This site asks a nanobody to cover hydrophobic side chains that sit among charged ones, on a surface built from helices, strands and loops. Burying the first kind tends to pay, while burying the second without a partner costs energy. The target is a CesT family type III secretion system chaperone from Lacisediminimonas, possibly just one domain of it. All structures and outcomes here are computed, and none comes from an assay.

Target: MSWIEQSIKQFGRSVGISSLAFDGDGALRLGTGSGGTIELHHQHELSPPALLIIVSELVGFNRAARLRAALRLADFRQQAVSPLHVALDGDQLVLATRMDERAFSHPALESVLDQLDRLHLHIAERG

Starting nanobody: QVQLVESGGGLVQPGRSLRLSCAASGYTIRLNAMAWYRQAPGKQRELVASIYRFGITDYADSVKGRFTISRDNGKNTVYLQMNSLKPEDTAVYYCNVPGSNYWGQGTQVTVSS

Backbone model:
């Protein structure tokens, strides 16, 4: 079992999901119960291989202000989470980053997820 | 129906402690960020503390080292431990699901001799 598969098993235990695994396309998705989602995409065919980590949150109000705030963060905060990708997908504000496969671990994944959460809060605070 | 119910506020002397609770129903806090805000009379509501899904926390500079946010996912409850209280901490304290309109009614904290 690879360290990536071990890390995903550990992550699954920490969020209470015993069978968490990548699908046949190298994707993993889970809902947060609040209309948001966490997605991982294992892009082992890239050079270097990477994990795309995505946190999406429902944005039911102040959409234009929130998008503006998110785009400002992408311009000014790239060193805090780098790279930072921002998109609006329907009613979801999508924040994503990429992690080198060699840096991936259960603690590293949780840290990135919390950093993306922090960015979502910052955006909601002034969006 | 999402409900957030704050409790634990009161009148205390400076230097004392209080522990606030925010019980959530109709909403699962396990995989979500949660935050405490406060609003003093005539002031804007300000973010006091936040806790993210895996335990990273942030604090306003005015409360760092004195306040601690925590969560109990099994009880679906978020806490704010407030130590070394100062008169400047007097406010109504609210918990909130960040990014939402879900706010509790708040709990009054008054720090006065």
């Amino acid at each position: 079992m690879s360290w990536i598969e071990q890390s995903i098993k550990q992550f699954g235990r920490s969020v209470g999901i015993s069978s968490l695994a990548f699908d046949g396309d190298g994707a993993l998705r889970l809902g947060t119960g609040s209309g948001g989602t966490i997605e991982l995409h294992h892009q082992h065919e890239l050079s270097p291989p990477a994990l795309l980590i995505i946190v999406s949150e429902l944005v039911g109000f102040n959409r234009a202000a929130r998008l503006r705030a998110a785009l400002r963060l992408a311009d000014f905060r790239q060193q805090a989470v780098s790279p930072l990708h921002v998109a609006l997908d329907g009613d979801q504000l999508v924040l994503a980053t990429r992690m080198d496969e060699r840096a991936f671990s259960h603690p590293a994944l949780e840290s990135v997820l919390d950093q993306l959460d922090r960015l979502h809060l910052h955006i909601a605070e002034r969006g | 129906q999402v409900q957030l119910v704050e409790s634990g506020g009161g009148l205390v002397q400076p230097g004392r402690s209080l522990r606030l609770s925010c019980a959530a129903s109709g909403y699962t806090i396990r995989l979500n960020a949660m935050a405490w805000y406060r609003q003093a009379p005539g002031k804007q509501r300000e973010l006091v503390a936040s806790i993210y899904r895996f335990g990273i926390t942030d604090y306003a500079d005015s409360v760092k080292g004195r306040f601690t946010i925590s969560r109990d996912n099994g009880k679906n409850t978020v806490y704010l431990q407030m130590n070394s209280l100062k008169p400047e901490d007097t406010a109504v304290y609210y918990c909130n699901v960040p990014g939402s309109n879900y706010w509790g009614q708040g709990t009054q904290v008054t720090v006065s001799s």

Numbering runs sequentially along each chain, without an antibody scheme. Mutations are always in the binder, and each mutant is compared with the parent sequence, meaning the best design so far.

My guess from the models is that L31T, D58Y and P98W together weaken binding greatly. No reliable pose emerges. In the parent, CDR1 Leu31 rests on target Val15 and Thr32, CDR2 Asp58 pairs with target Arg118, and CDR3 Pro98 touches target Leu121. Lost hydrophobic surface, lost charge or added bulk could each be responsible.

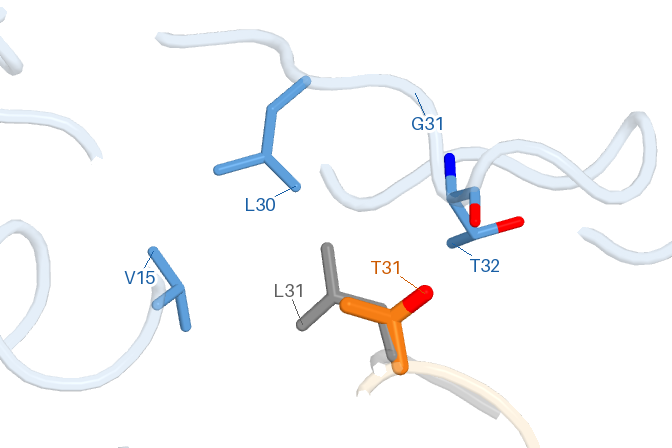
L31T overlaid on the parent pose near target Val15 and Thr32, with the old side chain gray, the new one orange and target residues blue. The close-ups each come from a single predicted structure, whose polar contacts are dashed; the text goes by what most predictions agree on, which may be fewer bonds.

The CDR2 mutant S50D/F54Q is predicted to be strongly affinity-lowering, and cannot be placed with confidence. Binder Ser50 only grazes target Leu121, but Phe54 lies against target Phe11, Val15, Glu110, Leu113 and Asp114. A polar amide probably fills that partly greasy pocket poorly, though the new acid may also hurt.

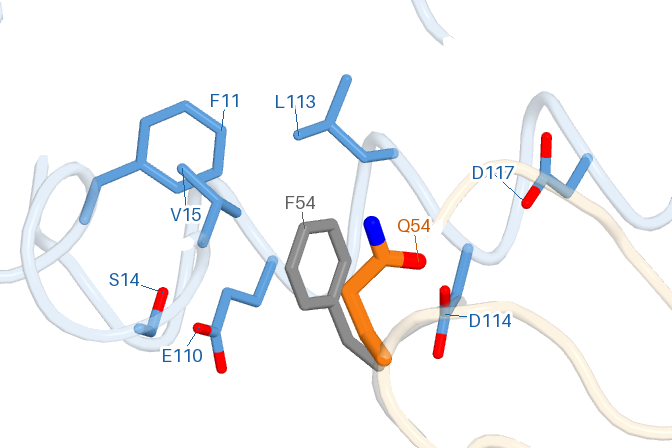
F54Q overlaid on the parent pose near target Phe11, Val15 and Leu113.

With P98F and S100G in CDR3, predicted binding weakens sharply. Phe98 adds target Glu57 and His120 to proline's contact with Leu121, but binder Gly99 loses its backbone hydrogen bond to target Arg66. Position 100 makes no steady contact either way. The extra packing may come at the cost of loop shape.

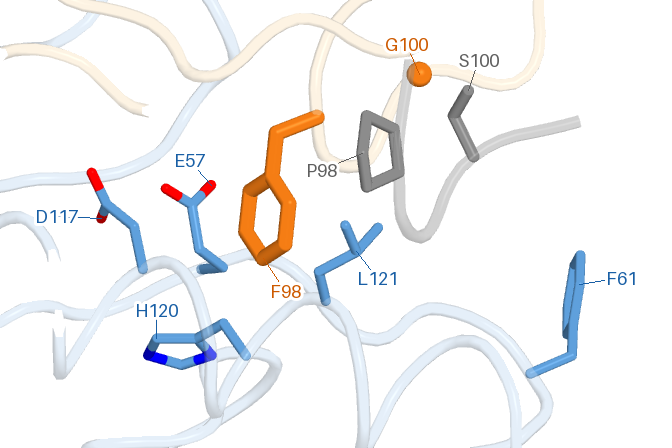
P98F and S100G with target Glu57, His120 and Leu121.

I expect F54Y with G99V to weaken binding badly, and the modelled pose is unreliable. Tyrosine brings a hydroxyl to the pocket around target Phe11 and Leu113, while branched valine may restrict the backbone that bonds to target Arg66.

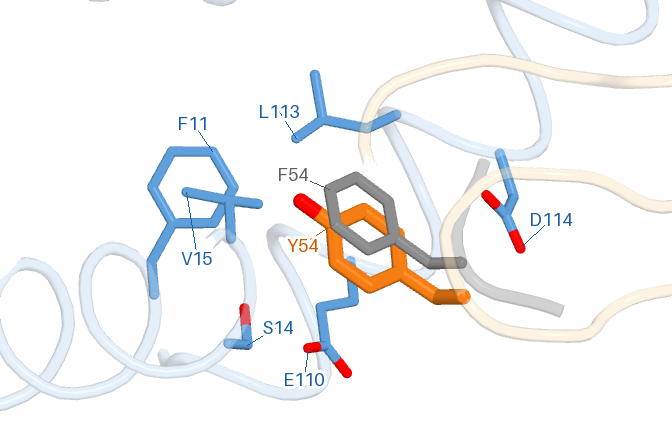
F54Y near target Phe11, Val15 and Leu113.

Mutant R30L/L31V/N101G comes out as affinity-lowering in the prediction. Leu30 of the binder picks up target Val15 and Thr32, but the shorter Val31 lets go of them, and position 101 loses a marginal touch on target Phe61. Binder Asn32 also loses its bond to target Thr32, and Arg53 its contacts with target Ile38 and Glu57, suggesting that the loops shift. The parent stays.

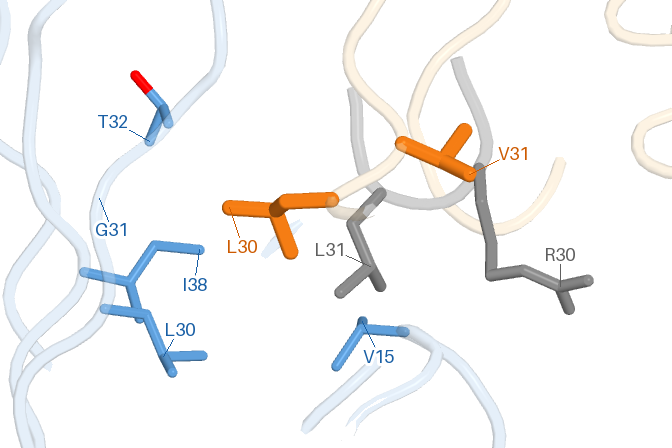
R30L and L31V near target Val15, Thr32 and Ile38, with the old binder overlaid on the new pose.

With Y52E, I56F and N101M, computed binding falls steeply and the pose becomes uncertain. CDR2 Tyr52 normally lies along the target helix carrying Asp114, Asp117, Arg118 and Leu121. Glutamate trades that broad ring for a charge that the two aspartates could repel. Phe56 also adds bulk beside target Asp114.

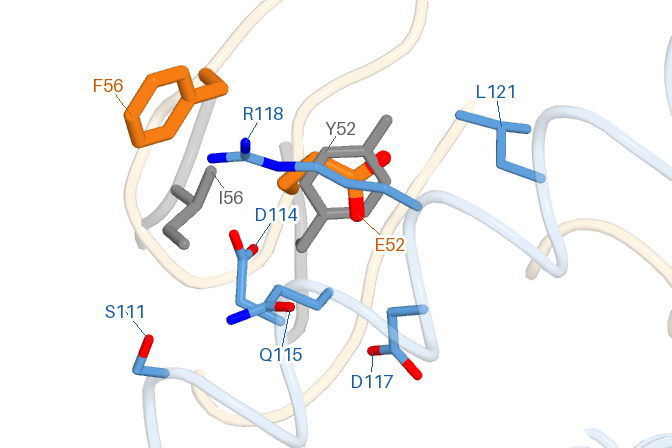
Y52E and I56F near target Asp114, Asp117, Arg118 and Leu121.

My reading of the prediction is that Y52D, G55A and D58F severely weaken binding. No dependable pose remains. This again puts an acid in place of the Tyr52 ring, removes the salt bridge to target Arg118, and alters a glycine whose backbone bonds to target Asp114.

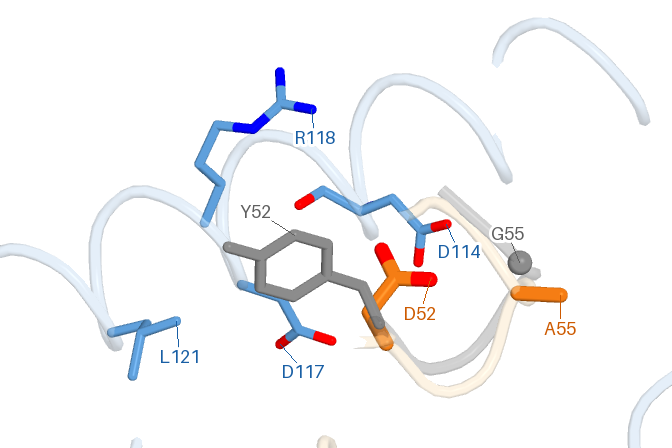
Y52D and G55A overlaid on the parent pose near target Asp114, Asp117 and Arg118.

Mutant Y27V/Y52N/G99N is modelled as strongly affinity-lowering, without a trustworthy pose. Asn52 is neutral, so the missing ring may matter more than charge there. However, the mutant also replaces the CDR1 ring on target Ser34 and the glycine bonded to target Arg66.

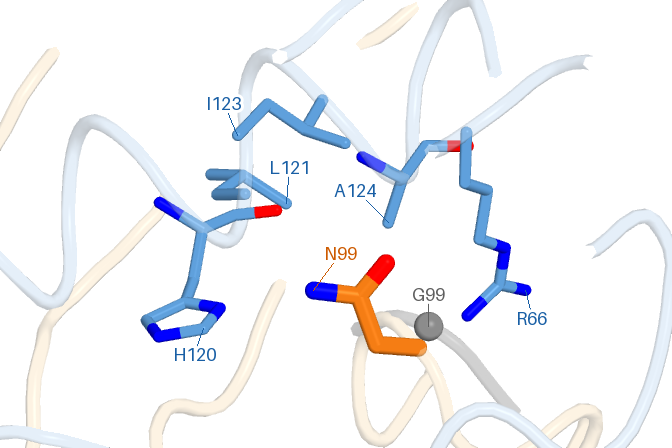
G99N overlaid on the parent pose near target Arg66, His120 and Leu121.

With R30V and R53K, predicted binding improves. CDR2 Lys53 keeps arginine's packing on target Ile38 and salt bridge to Asp117, while giving up the bridge to Glu57 and a backbone bond to Asp117. Val30, like the arginine it replaces, only brushes the target, and framework Leu47 gains contact with target Leu121. These contacts don't clearly explain the gain. Both mutations enter the parent sequence.

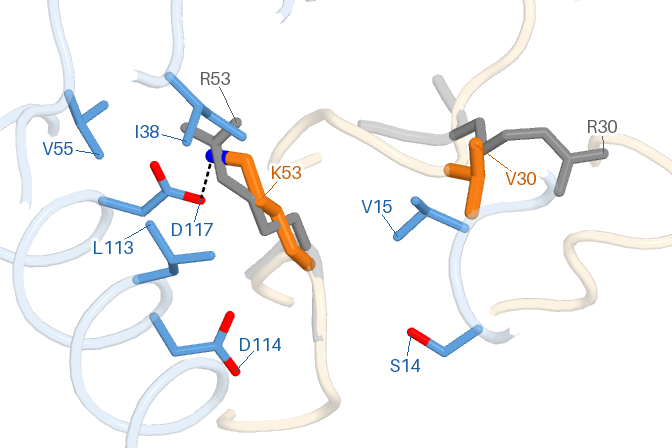
R53K and R30V with target Val15, Ile38, Asp114 and Asp117.

I expect K53H with G55Y to weaken binding drastically, and the model finds no convincing pose. Histidine is shorter than lysine and mostly neutral, making it a poor partner for target Asp117. Tyr55 may also crowd the turn beside target Asp114.

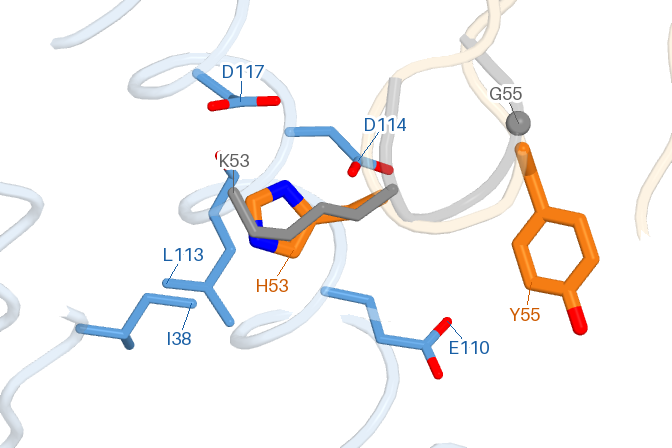
K53H and G55Y near target Ile38, Asp114 and Asp117.

Mutant N32M/S50A/F54I is predicted to lower affinity heavily, with no settled pose. Methionine cannot reproduce the hydrogen bonds from CDR1 Asn32 to target Thr32 and Ser34. Ile54 remains hydrophobic but lacks a flat ring, so shape may count in that pocket too.

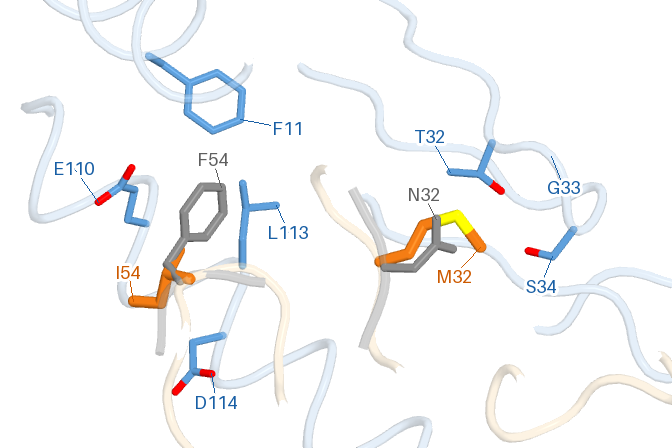
F54I and N32M near target Phe11, Thr32, Ser34 and Leu113.

With I56G, G99Y and N101D, modelled binding improves. Where Gly99 now only skims the target, Tyr99 lies against target Glu57, His120 and Leu121 and hydrogen-bonds to the Asp117 backbone. Gly56 gives up packing but keeps its backbone bond to target Asp114, Lys53 regains its own to target Asp117, and Asp101 has no steady contact. The tyrosine is a plausible contributor, though it isn't tested alone. All three carry forward.

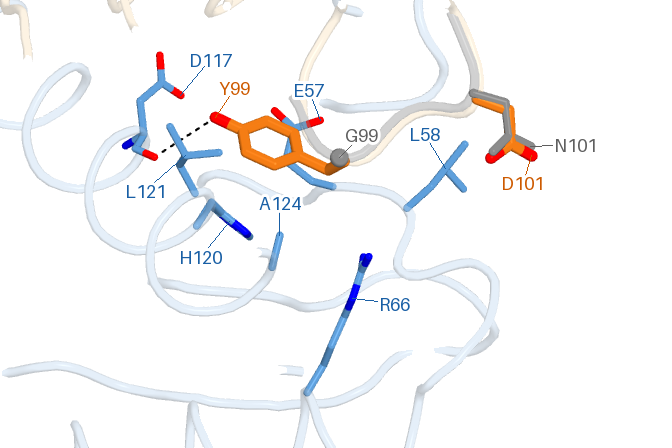
G99Y and N101D with target Glu57, Asp117, His120 and Leu121.

My guess from the models is that N32Q, F54N and Y99L weaken binding greatly. The pose is unresolved. Gln32 lengthens a hydrogen-bonding side chain, Asn54 puts a small amide in the hydrophobic pocket, and Leu99 lacks both the ring and the hydroxyl used near target His120 and Asp117.

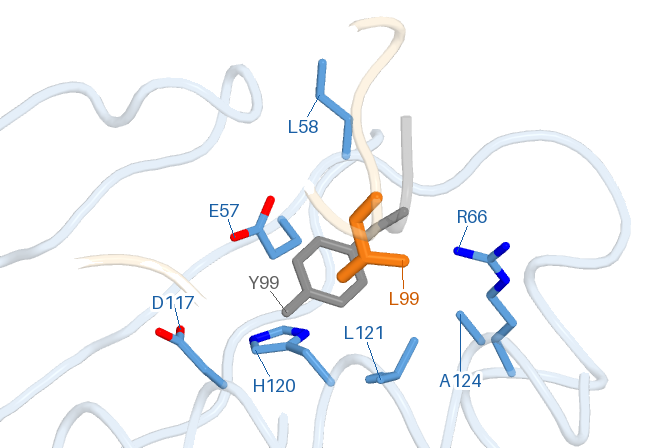
Y99L near target Glu57, Asp117, His120 and Leu121.

Mutant L31W/D58F is computed to be strongly affinity-lowering. Trp31 keeps target Val15 but loses Thr32, and binder Val30 loses its packing. Binder Asn32 swaps its usual bonds for one to the target Gly33 backbone, as though the bigger ring displaces CDR1. Phe58 makes no lasting contact to replace the salt bridge with target Arg118.

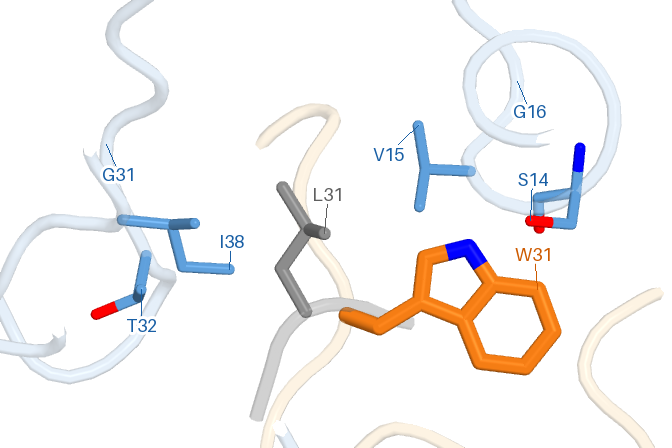
L31W near target Val15, Thr32 and Ile38.

With N32T and G55N, predicted binding holds about steady. The binder's new Thr32 bonds to the backbone of target Gly33 instead of Thr32 and Ser34, while Asn55 loses the bond to target Asp114. Binder Tyr27 and Leu31 gain contacts with target Gly33, as others around target Val15, Thr32 and Leu121 fade. Gains and losses seem to cancel, and the parent stays.

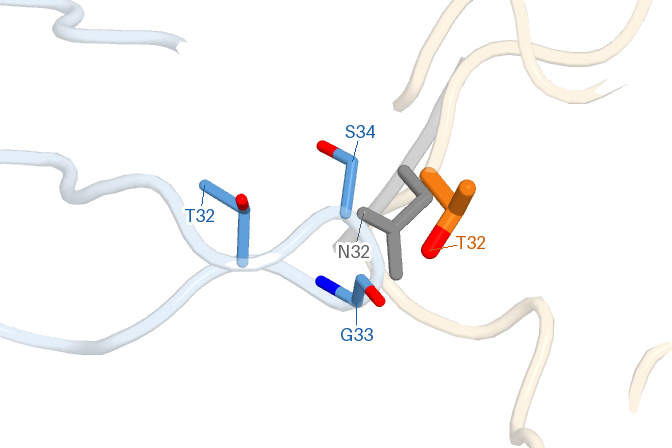
N32T with target Thr32, Gly33 and Ser34.

I expect T28F, I29F and P98G to strengthen binding. In CDR1, Thr28 hardly reaches the target, whereas Phe28 covers target Ile17 and Thr32 and forms a backbone-to-backbone bond with the latter. Binder Leu31 gains target Leu30 and Ile38, and Tyr27 gains target Gly33. Phe29 and Gly98 make no steady contact, and Tyr99 loses its bond to the target Asp117 backbone. A better-seated CDR1 probably outweighs the CDR3 losses. This becomes the parent sequence.

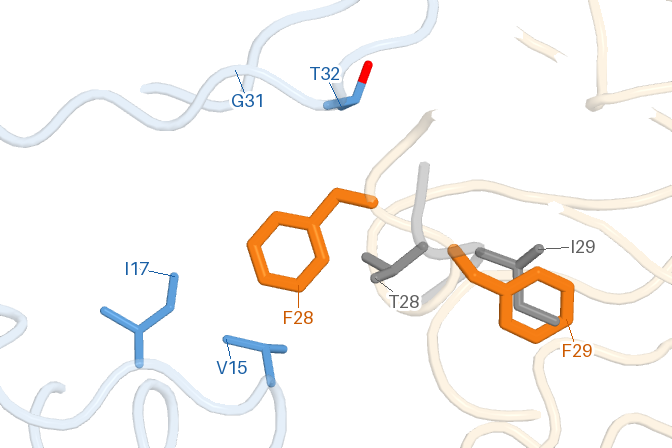
T28F and I29F near target Val15, Ile17 and Thr32.

Mutant F54T/D58F is predicted to be severely affinity-lowering and has no credible pose. Threonine likely leaves much of the pocket at target Phe11 and Leu113 empty, and phenylalanine offers target Arg118 no countercharge.

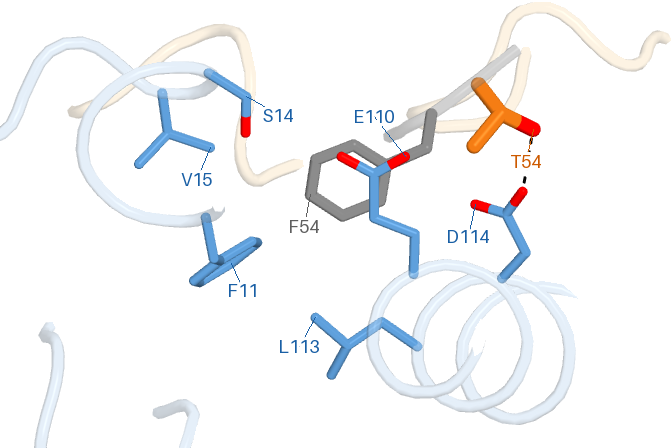
F54T near target Phe11, Val15 and Leu113.

With G26Y, Y52D and F54Y, computed binding weakens sharply and the placement is doubtful. CDR1 Gly26 only skirts target Gly33, so I suspect the CDR2 mutations more: an acid beside target Asp114 and Asp117, and a hydroxyl in the neighboring pocket.

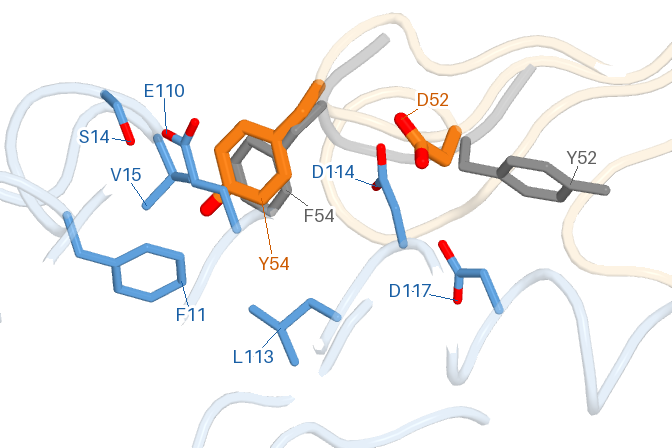
F54Y and Y52D overlaid on the parent pose near target Phe11, Leu113, Asp114 and Asp117.

My reading of the prediction is that V30Y, L31F and A33Y greatly weaken binding. No firm pose survives. In the parent, these CDR1 residues already fit against the target: Val30 on Val15, Leu31 among Val15, Leu30, Thr32 and Ile38, and Ala33 on Asp117. Three adjacent rings probably overfill that space.

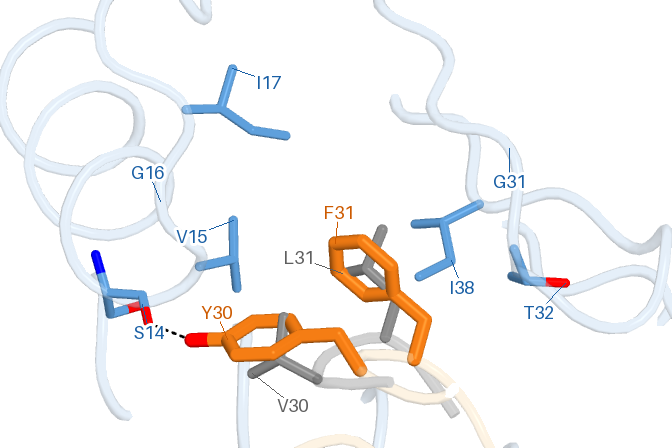
L31F and V30Y near target Val15, Ile17, Thr32 and Ile38.

The best design carries T28F, I29F, R30V, R53K, I56G, P98G, G99Y and N101D. It is predicted to bind far better than the start, with a confidently modelled interface.

Final nanobody: QVQLVESGGGLVQPGRSLRLSCAASGYFFVLNAMAWYRQAPGKQRELVASIYKFGGTDYADSVKGRFTISRDNGKNTVYLQMNSLKPEDTAVYYCNVGYSDYWGQGTQVTVSS

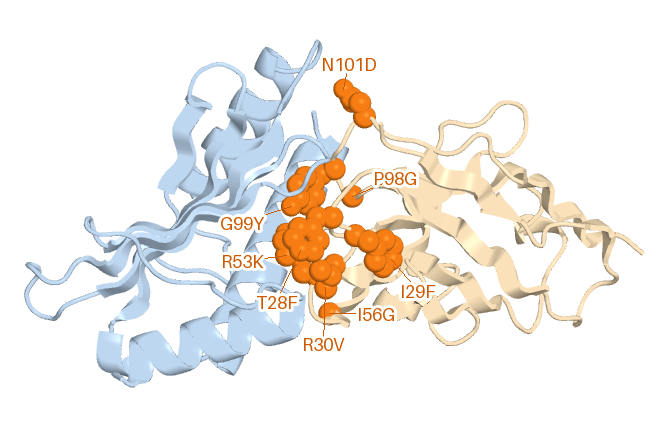
The final complex, with the target pale blue, the binder pale orange and side chains that differ from the start as orange spheres.

Since mutations always come in groups, preferences at single positions are inferences. The predictions favor a CDR2 with Phe54 in the pocket of target Phe11, Val15 and Leu113, and Tyr52 along the target helix. Around those rings they favor a positive charge at 53 for target Asp117, Asp58 for target Arg118, and backbone hydrogen bonds to target Asp114, where glycines at 55 and 56 suffice.

In CDR1, they favor Phe28 over target Ile17, compact hydrophobic side chains at 30 and 31 (valine and leucine), and a short hydrogen-bonding one at 32, either asparagine or threonine. In CDR3, they favor Tyr99 against target His120 and Leu121, beside a small residue at 98. Framework Tyr37 and Leu47 extend the interface to target Glu125.

The mutations to avoid are those that recur in poorly predicted mutants: replacing Tyr52 with an acid or amide, replacing Phe54 even with tyrosine, losing the acid at 58, or putting aromatic rings at 31 or 98.